Designing a nanobody against a bacterial UspA domain-containing protein

The target is a bacterial UspA domain-containing protein, with this sequence: MTMKVLCPTDGTPHSMQAVVAAAELATKYGAALTICVVNVAHGGGRGPLIHHWSDAEAQKLLDDAVAVAGQNGQSDVHTAIVIDREAASGIVGYAETHQIDHIVMGTGDKRGLSRLVLGSVAADVAARAHCSVTIAR

The binder begins as this nanobody: QVQLVESGGGLVQPGGSLRLSCVDSRSLISGFPTNWYRQAPGKERELVAALFRSGSTDYADSVKGRFTISRDNAKNTVYLQMRDLKPEDTAVYYCNLGIIDPFEGIPWGQGTQVTVSS

Predicted structure:
């Protein structure tokens, strides 16, 4: 039975550190690695539904993360773009429906001197996921 | 290749009702937002209704109060209940899920035609 690892990315340095960690974990345990982008949907009530990233931007985030995974021993990864109102919901939804055993994610986008141990998305995923969650630093 | 299959369209008079169905053979509707779009001849495809995992919904202004989106996870089916139909609701209706595999392309089905004529 092949272990399944999910690594969400948002293109930040912290998320790329998570891709490296996820690739190392997948290599060590012979796990299947999936990299995903949650493209958050805004609006739709009184105007058009607008995604946070264009299709091209979301694809570039995935391509960059796939390249990082490849540089770290994972050349055959699965990918997905998930549309959701909130990132944590998209991550948990993917994990539940694809039987993910382990989520590896970054601490969130921090600028400057903020030293929050756990960003709001990572905290929400850890609270809601039914599988193991690793926060990569 | 996974497909979404739309059904339930037809010809109705103004003021009539229809319920559209969308079946997802992948059994993924519990994990992602579900959406209905429509495309009238010569126009762009537009979002009509969205149902998110939280249970929250959004509707286009033109259908608000007349259309209701819902789902039945056990049947892998999403519904669009349309009431008080108007000629401007005439379109092909499509459903999708809020998940895209960029290597497999956009998973649009054939849609289901709704025609409202007096």
């Amino acid at each position: 039975m092949t272990m399944k690892v999910l690594c969400p990315t948002d293109g930040t340095p912290h998320s790329m550190q998570a891709v490296v960690a996820a690739a190392e974990l997948a290599t060590k345990y012979g796990a299947a690695l999936t990299i995903c982008v949650v493209n958050v949907a805004h609006g739709g009530g009184r105007g058009p539904l607008i995604h946070h990233w264009s299709d091209a931007e979301a694809q570039k985030l995935l391509d960059d993360a796939v390249a990082v995974a490849g540089q770290n021993g994972q050349s055959d990864v699965h990918t997905a773009i998930v549309i959701d109102r909130e990132a944590a919901s998209g991550i948990v939804g993917y994990a539940e429906t694809h039987q993910i055993d382990h989520i590896v994610m970054g601490t969130g986008d921090k600028r400057g001197l903020s030293r929050l141990v756990l960003g709001s998305v990572a905290a929400d995923v850890a609270a809601r996921a039914h599988c193991s969650v690793t926060i990569a630093r | 290749q996974v497909q979404l299959v739309e059904s339930g369209g037809g010809l109705v008079q103004p003021g009539g009702s229809l319920r559209l169905s969308c079946v997802d053979s992948r059994s993924l509707i519990s994990g992602f937002p579900t959406n209905w779009y429509r495309q009238a001849p010569g126009k762009e495809r537009e979002l009509v209704a969205a149902l998110f995992r939280s249970g929250s919904t959004d509707y286009a202004d033109s259908v608000k109060g007349r259309f209701t989106i819902s789902r039945d996870n056990a049947k892998n089916t999403v519904y669009l209940q349309m009431r008080d139909l108007k000629p401007e609701d005439t379109a092909v209706y499509y459903c999708n899920l809020g998940i895209i595999d960029p290597f497999e392309g956009i998973p649009w089905g054939q849609g289901t035609q709704v025609t409202v004529s007096s």

Residues are numbered sequentially along each chain, without an antibody numbering scheme. All structures and binding effects here are computed rather than measured, and may be mistaken.

The site includes a target strand running from Thr79 to Asp84, nearby helices and a glycine-rich loop. In the binder's third binding loop, CDR3, Gly98 and Ile100 form backbone hydrogen bonds with that strand. Phe32 in CDR1 rests against target Val82, Tyr94 and His98, while CDR2 reaches from the target's loop around Gly44 to the helix bearing Glu96.

Q: What happens with tyrosine in place of Gly31 in CDR1 and leucine in place of Pro102 in CDR3?

A: Predicted binding is weaker. Gly31 only grazes the target, while Pro102 sits against target Gln59 and Leu62. The mutant cannot be placed reliably, so its contacts are unknown, and neither mutation can be blamed alone.

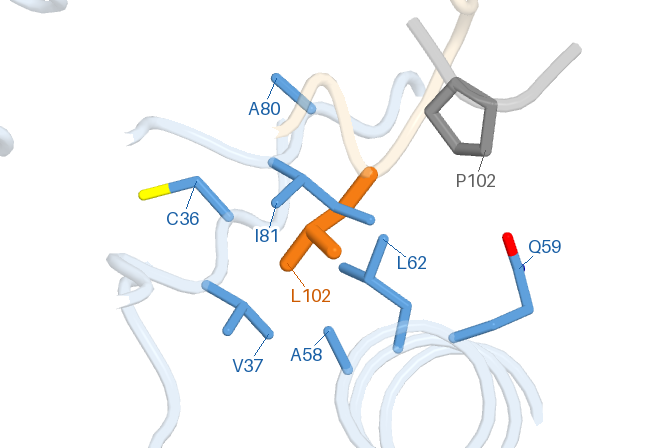
Leucine in place of Pro102, overlaid on the earlier pose near target Gln59, Leu62 and Ile81, with the old side chain gray, the new orange and target residues blue. These views use one predicted model apiece and draw its polar contacts as dashes; the text counts only contacts that most of the models share.

Q: What about methionine in place of Ser30 in CDR1, with glutamine in place of Ile100 in CDR3?

A: This pair also weakens predicted binding, so the starting design stands. Originally, Ser30 brushes target Thr97 and Ile100 pairs its backbone with target Ile81. The mutant's position is too uncertain to explain the loss.

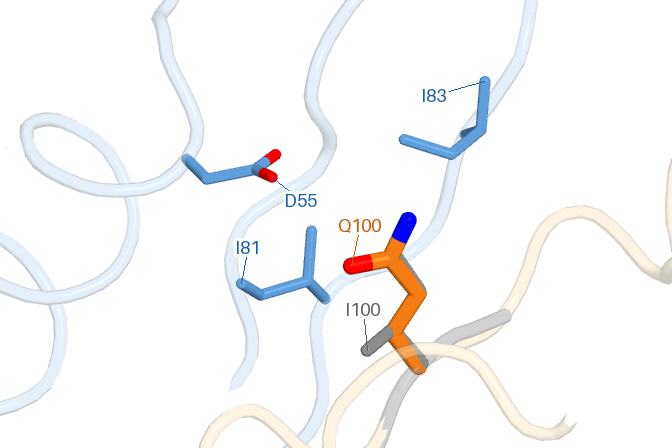
Glutamine in place of Ile100, near target Asp55, Ile81 and Ile83.

Q: How does tyrosine fare in place of Asp58, in CDR2?

A: Predicted binding is stronger, and this becomes the best design so far. Aspartate touches target Gly44 and forms a salt bridge with Arg85. Tyrosine gives up the bridge but lies against both Gly44 and Leu49. Covering this nonpolar patch with a ring plausibly outweighs the lost bridge and the packing lost by binder Pro33 and Leu47.

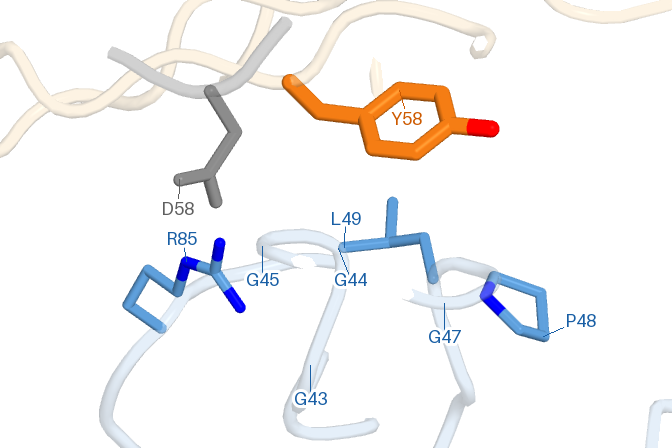
Tyrosine in place of Asp58, near target Gly44, Leu49 and Arg85.

Q: Suppose CDR3 takes leucine in place of Ile99 and phenylalanine in place of Ile100?

A: The mutant is predicted to bind more strongly, and both mutations carry forward. Position 99 still meets target Tyr94, and position 100 keeps its backbone bond and packing with target Ile81. Binder Phe103 gains contact with target Asp63. The loop may fit more snugly, but the credit belongs to the pair.

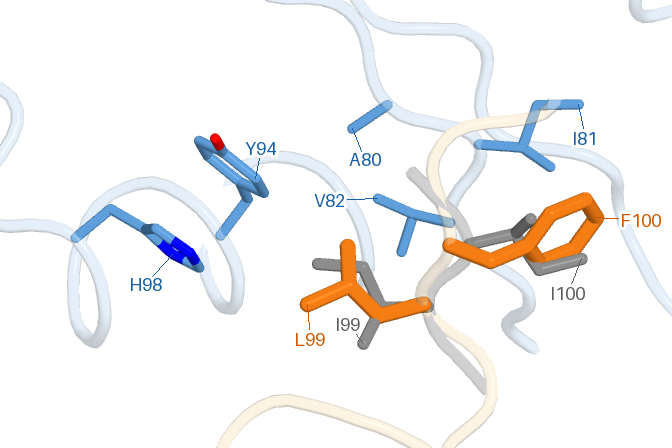
Leucine and phenylalanine in place of Ile99 and Ile100, near target Ile81 and Tyr94.

Q: What does alanine do in place of Pro33, in CDR1?

A: It makes predicted binding much stronger and is kept. Proline presses against target Ile83, which alanine hardly reaches, and a hydrogen bond appears between binder Ser56 and target Arg85. Removing the rigid ring may let neighboring loops settle more favorably.

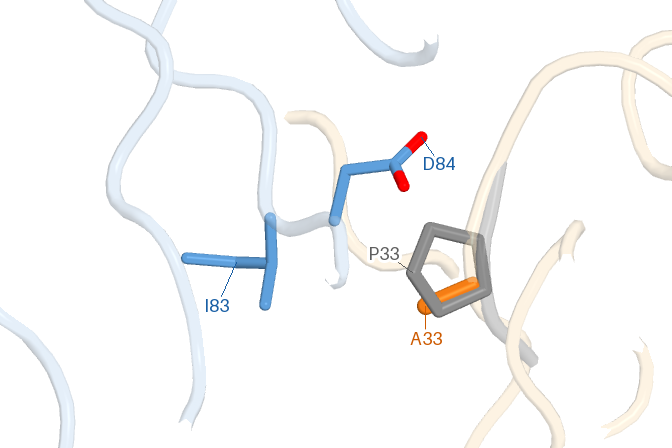
Alanine in place of Pro33, near target Ile83 and Asp84.

Q: And glutamate in place of Arg53, in CDR2?

A: Predicted binding is far weaker, so arginine stays. Despite lying near the target's positive Arg128, arginine hydrogen-bonds to Ser89, rests on Gly93 and forms a salt bridge with Glu96. Glutamate loses all of these and sits near target Asp84, which probably repels it.

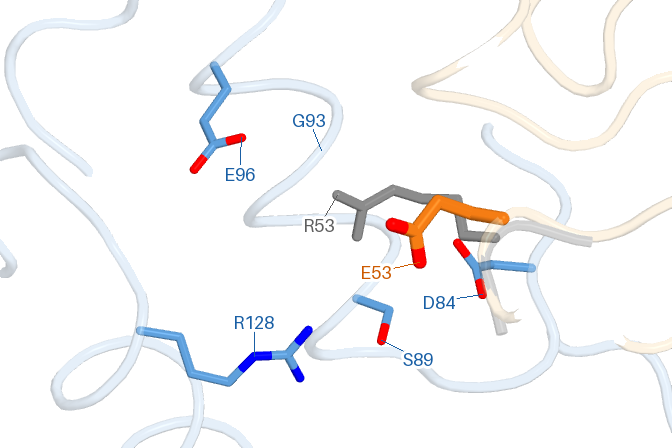
Glutamate in place of Arg53, with target Asp84, Ser89, Glu96 and Arg128.

Q: What follows from threonine in place of Gly31, in CDR1?

A: Predicted binding is essentially unchanged, and glycine remains. Threonine turns glancing contact with target Gly93 and Thr97 into packing, and binder Phe32 also reaches Gly93. Losses may offset this, including a hydrogen bond from binder Arg53 to target Ser89.

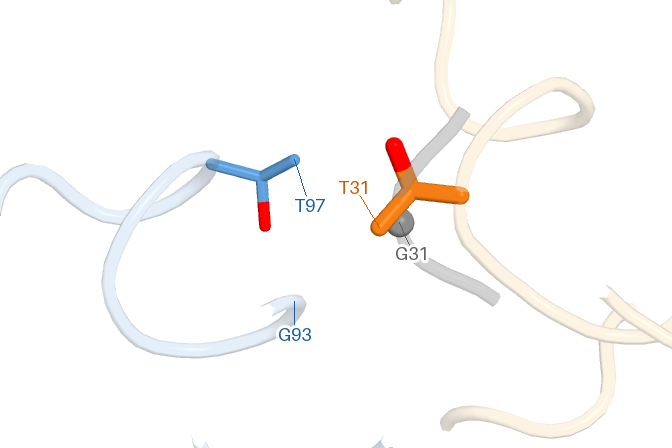
Threonine in place of Gly31, near target Gly93 and Thr97.

Q: How about serine in place of Asp101, in CDR3?

A: Binding is predicted to be weaker, and the mutation is dropped. Aspartate hydrogen-bonds to target Thr79, which the shorter serine only skims. New packing by binder Phe100 and Phe103 apparently does not compensate.

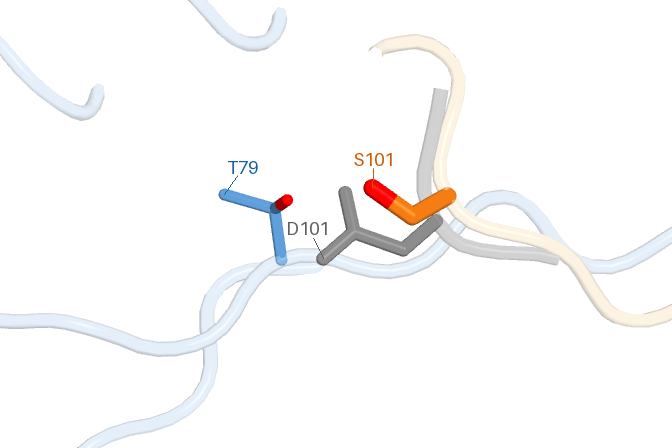
Serine in place of Asp101, beside target Thr79.

Q: What if serine in place of Asp101 comes with lysine in place of Arg53?

A: Predicted binding is far weaker than for the best design so far, and neither is kept. Here serine does hydrogen-bond to target Thr79. Lysine retains the bonds to target Ser89 but misses Gly93 and Glu96. Since serine alone costs less, positive charge seems an inadequate substitute for arginine's reach and broad, flat tip.

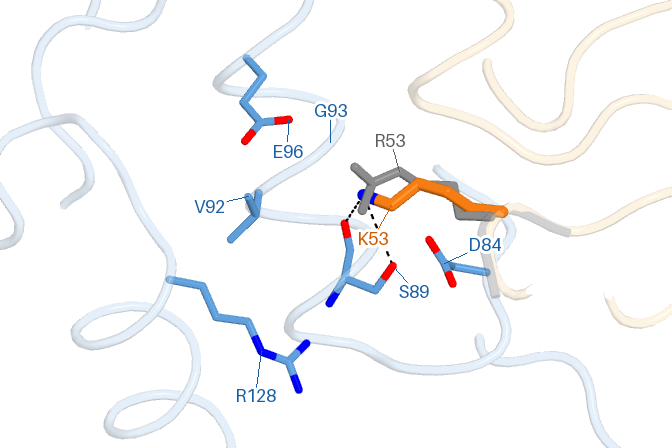
Lysine in place of Arg53, with target Ser89, Gly93 and Glu96.

Q: What comes of putting aspartate back in place of Tyr58?

A: The reversal weakens predicted binding, so tyrosine stays. Both residues touch target Gly44 and Leu49, and the original salt bridge does not return. A charged group probably suits this patch less well than a ring.

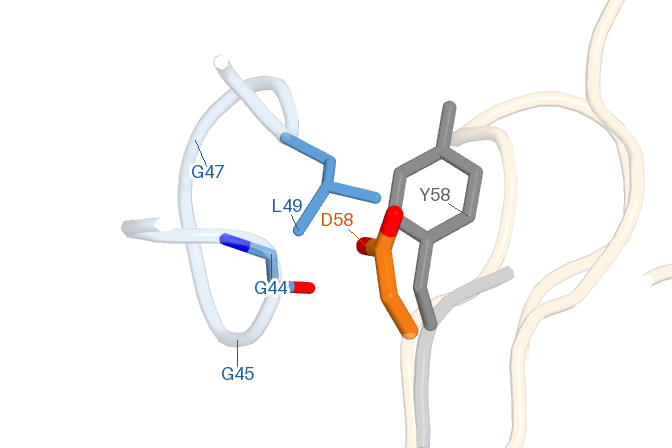
Aspartate in place of Tyr58, near target Gly44 and Leu49.

Q: What is the effect of tryptophan in place of Thr57, in CDR2?

A: Predicted binding stays about level, and the mutation is not adopted. Either residue makes only marginal contact with target Arg85, so the added bulk seems to find nothing to cover.

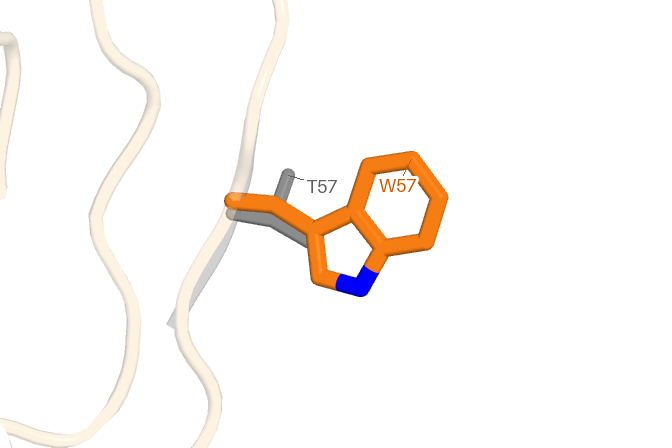
Tryptophan in place of Thr57, with no target residue close enough to draw.

Q: How does glutamine do in place of Gly31?

A: It gives weaker predicted binding and is set aside. Glutamine leans on target Thr97, which glycine only grazes, and binder Phe32 gains contact with target Gly93. These added contacts do not explain the decline.

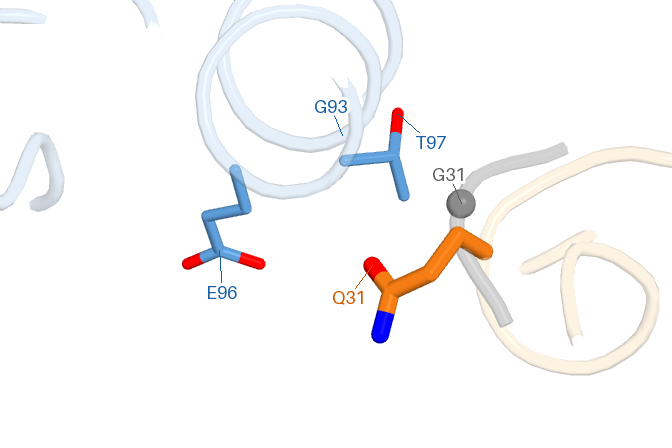
Glutamine in place of Gly31, near target Gly93, Glu96 and Thr97.

Q: And glutamine in place of Pro102, in CDR3?

A: Predicted binding is weaker, so proline stays. Proline nestles against target Gln59, Leu62 and Ile81, whereas glutamine hydrogen-bonds to the target backbone at Val77 and Thr79. Binder Asp101 loses its bond to Thr79, and binder Phe103 shifts from target Asp63 and Thr79 to His78. The new bonds seem not to repay this rearrangement.

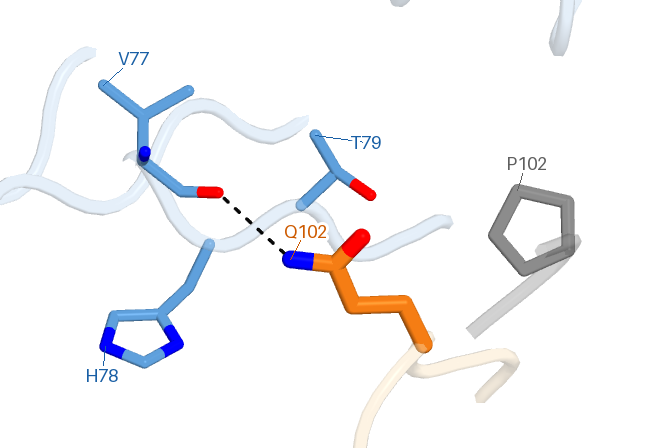
Glutamine in place of Pro102, with the old binder overlaid on the new pose near target Val77, His78 and Thr79.

Q: What happens with leucine in place of Tyr58?

A: Binding is predicted to be much weaker, and tyrosine is retained. Leucine still touches target Gly44 and Leu49, but binder Ser56 loses its bond to target Arg85. Together with the aspartate result, this suggests that tyrosine's shape matters more than hydrophobicity alone.

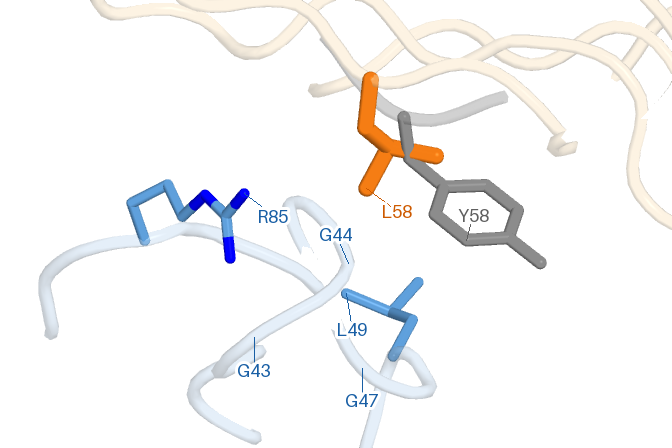
Leucine in place of Tyr58, near target Gly44, Leu49 and Arg85.

Q: What about leucine in place of Phe52, in CDR2?

A: The mutant has far weaker predicted binding and is discarded. Phenylalanine fits among target Ala41, Leu49, Asp84 and Arg85. Leucine may underfill that space, but no dependable structure emerges to confirm it.

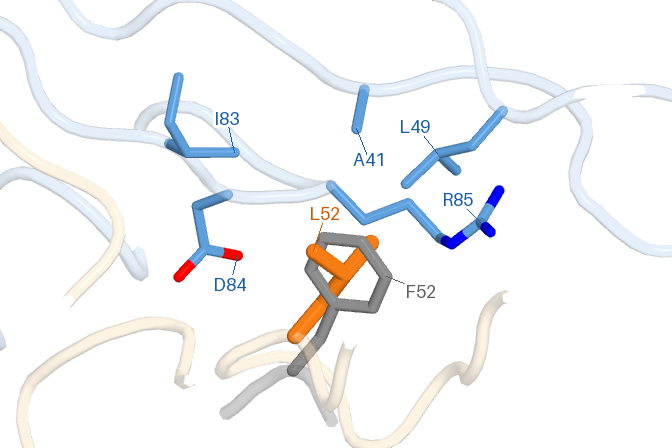
Leucine in place of Phe52, with target Ala41, Leu49, Asp84 and Arg85.

The best design overall has alanine in place of Pro33, tyrosine in place of Asp58, leucine in place of Ile99 and phenylalanine in place of Ile100. Its interface is modelled with confidence, and its predicted binding is much stronger than at the start.

Its sequence is: QVQLVESGGGLVQPGGSLRLSCVDSRSLISGFATNWYRQAPGKERELVAALFRSGSTYYADSVKGRFTISRDNAKNTVYLQMRDLKPEDTAVYYCNLGLFDPFEGIPWGQGTQVTVSS

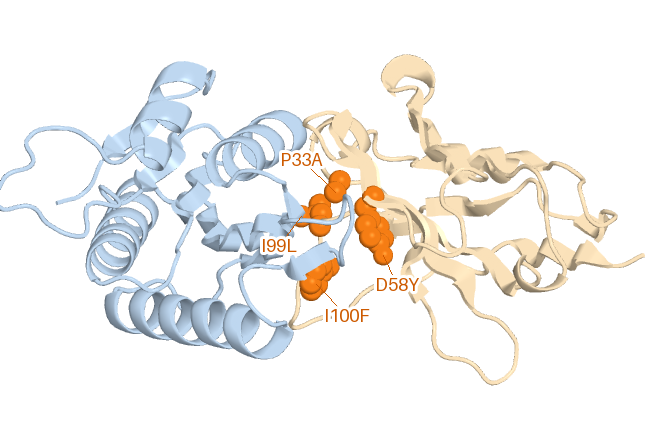
The final complex, with the target pale blue, the binder pale orange and side chains that differ from the start as orange spheres.

For this target, the predictions favor a binder whose CDR2 offers phenylalanine at 52 and tyrosine at 58, both against target Leu49, and arginine at 53 to span target Ser89 and Glu96. In CDR1 they favor alanine over proline at 33, beside the aromatic Phe32, with glycine or threonine at 31. In CDR3 they favor backbone pairing with the target strand, hydrophobic Leu99 and Phe100 together, Asp101 bonded to target Thr79, and Pro102 tucked between helix and strand.

The predictions argue against leucine at binder positions 52 or 58, aspartate at 58, lysine or glutamate at 53, serine at 101, and glutamine at 31 or 102, even where the replacement brings new contacts.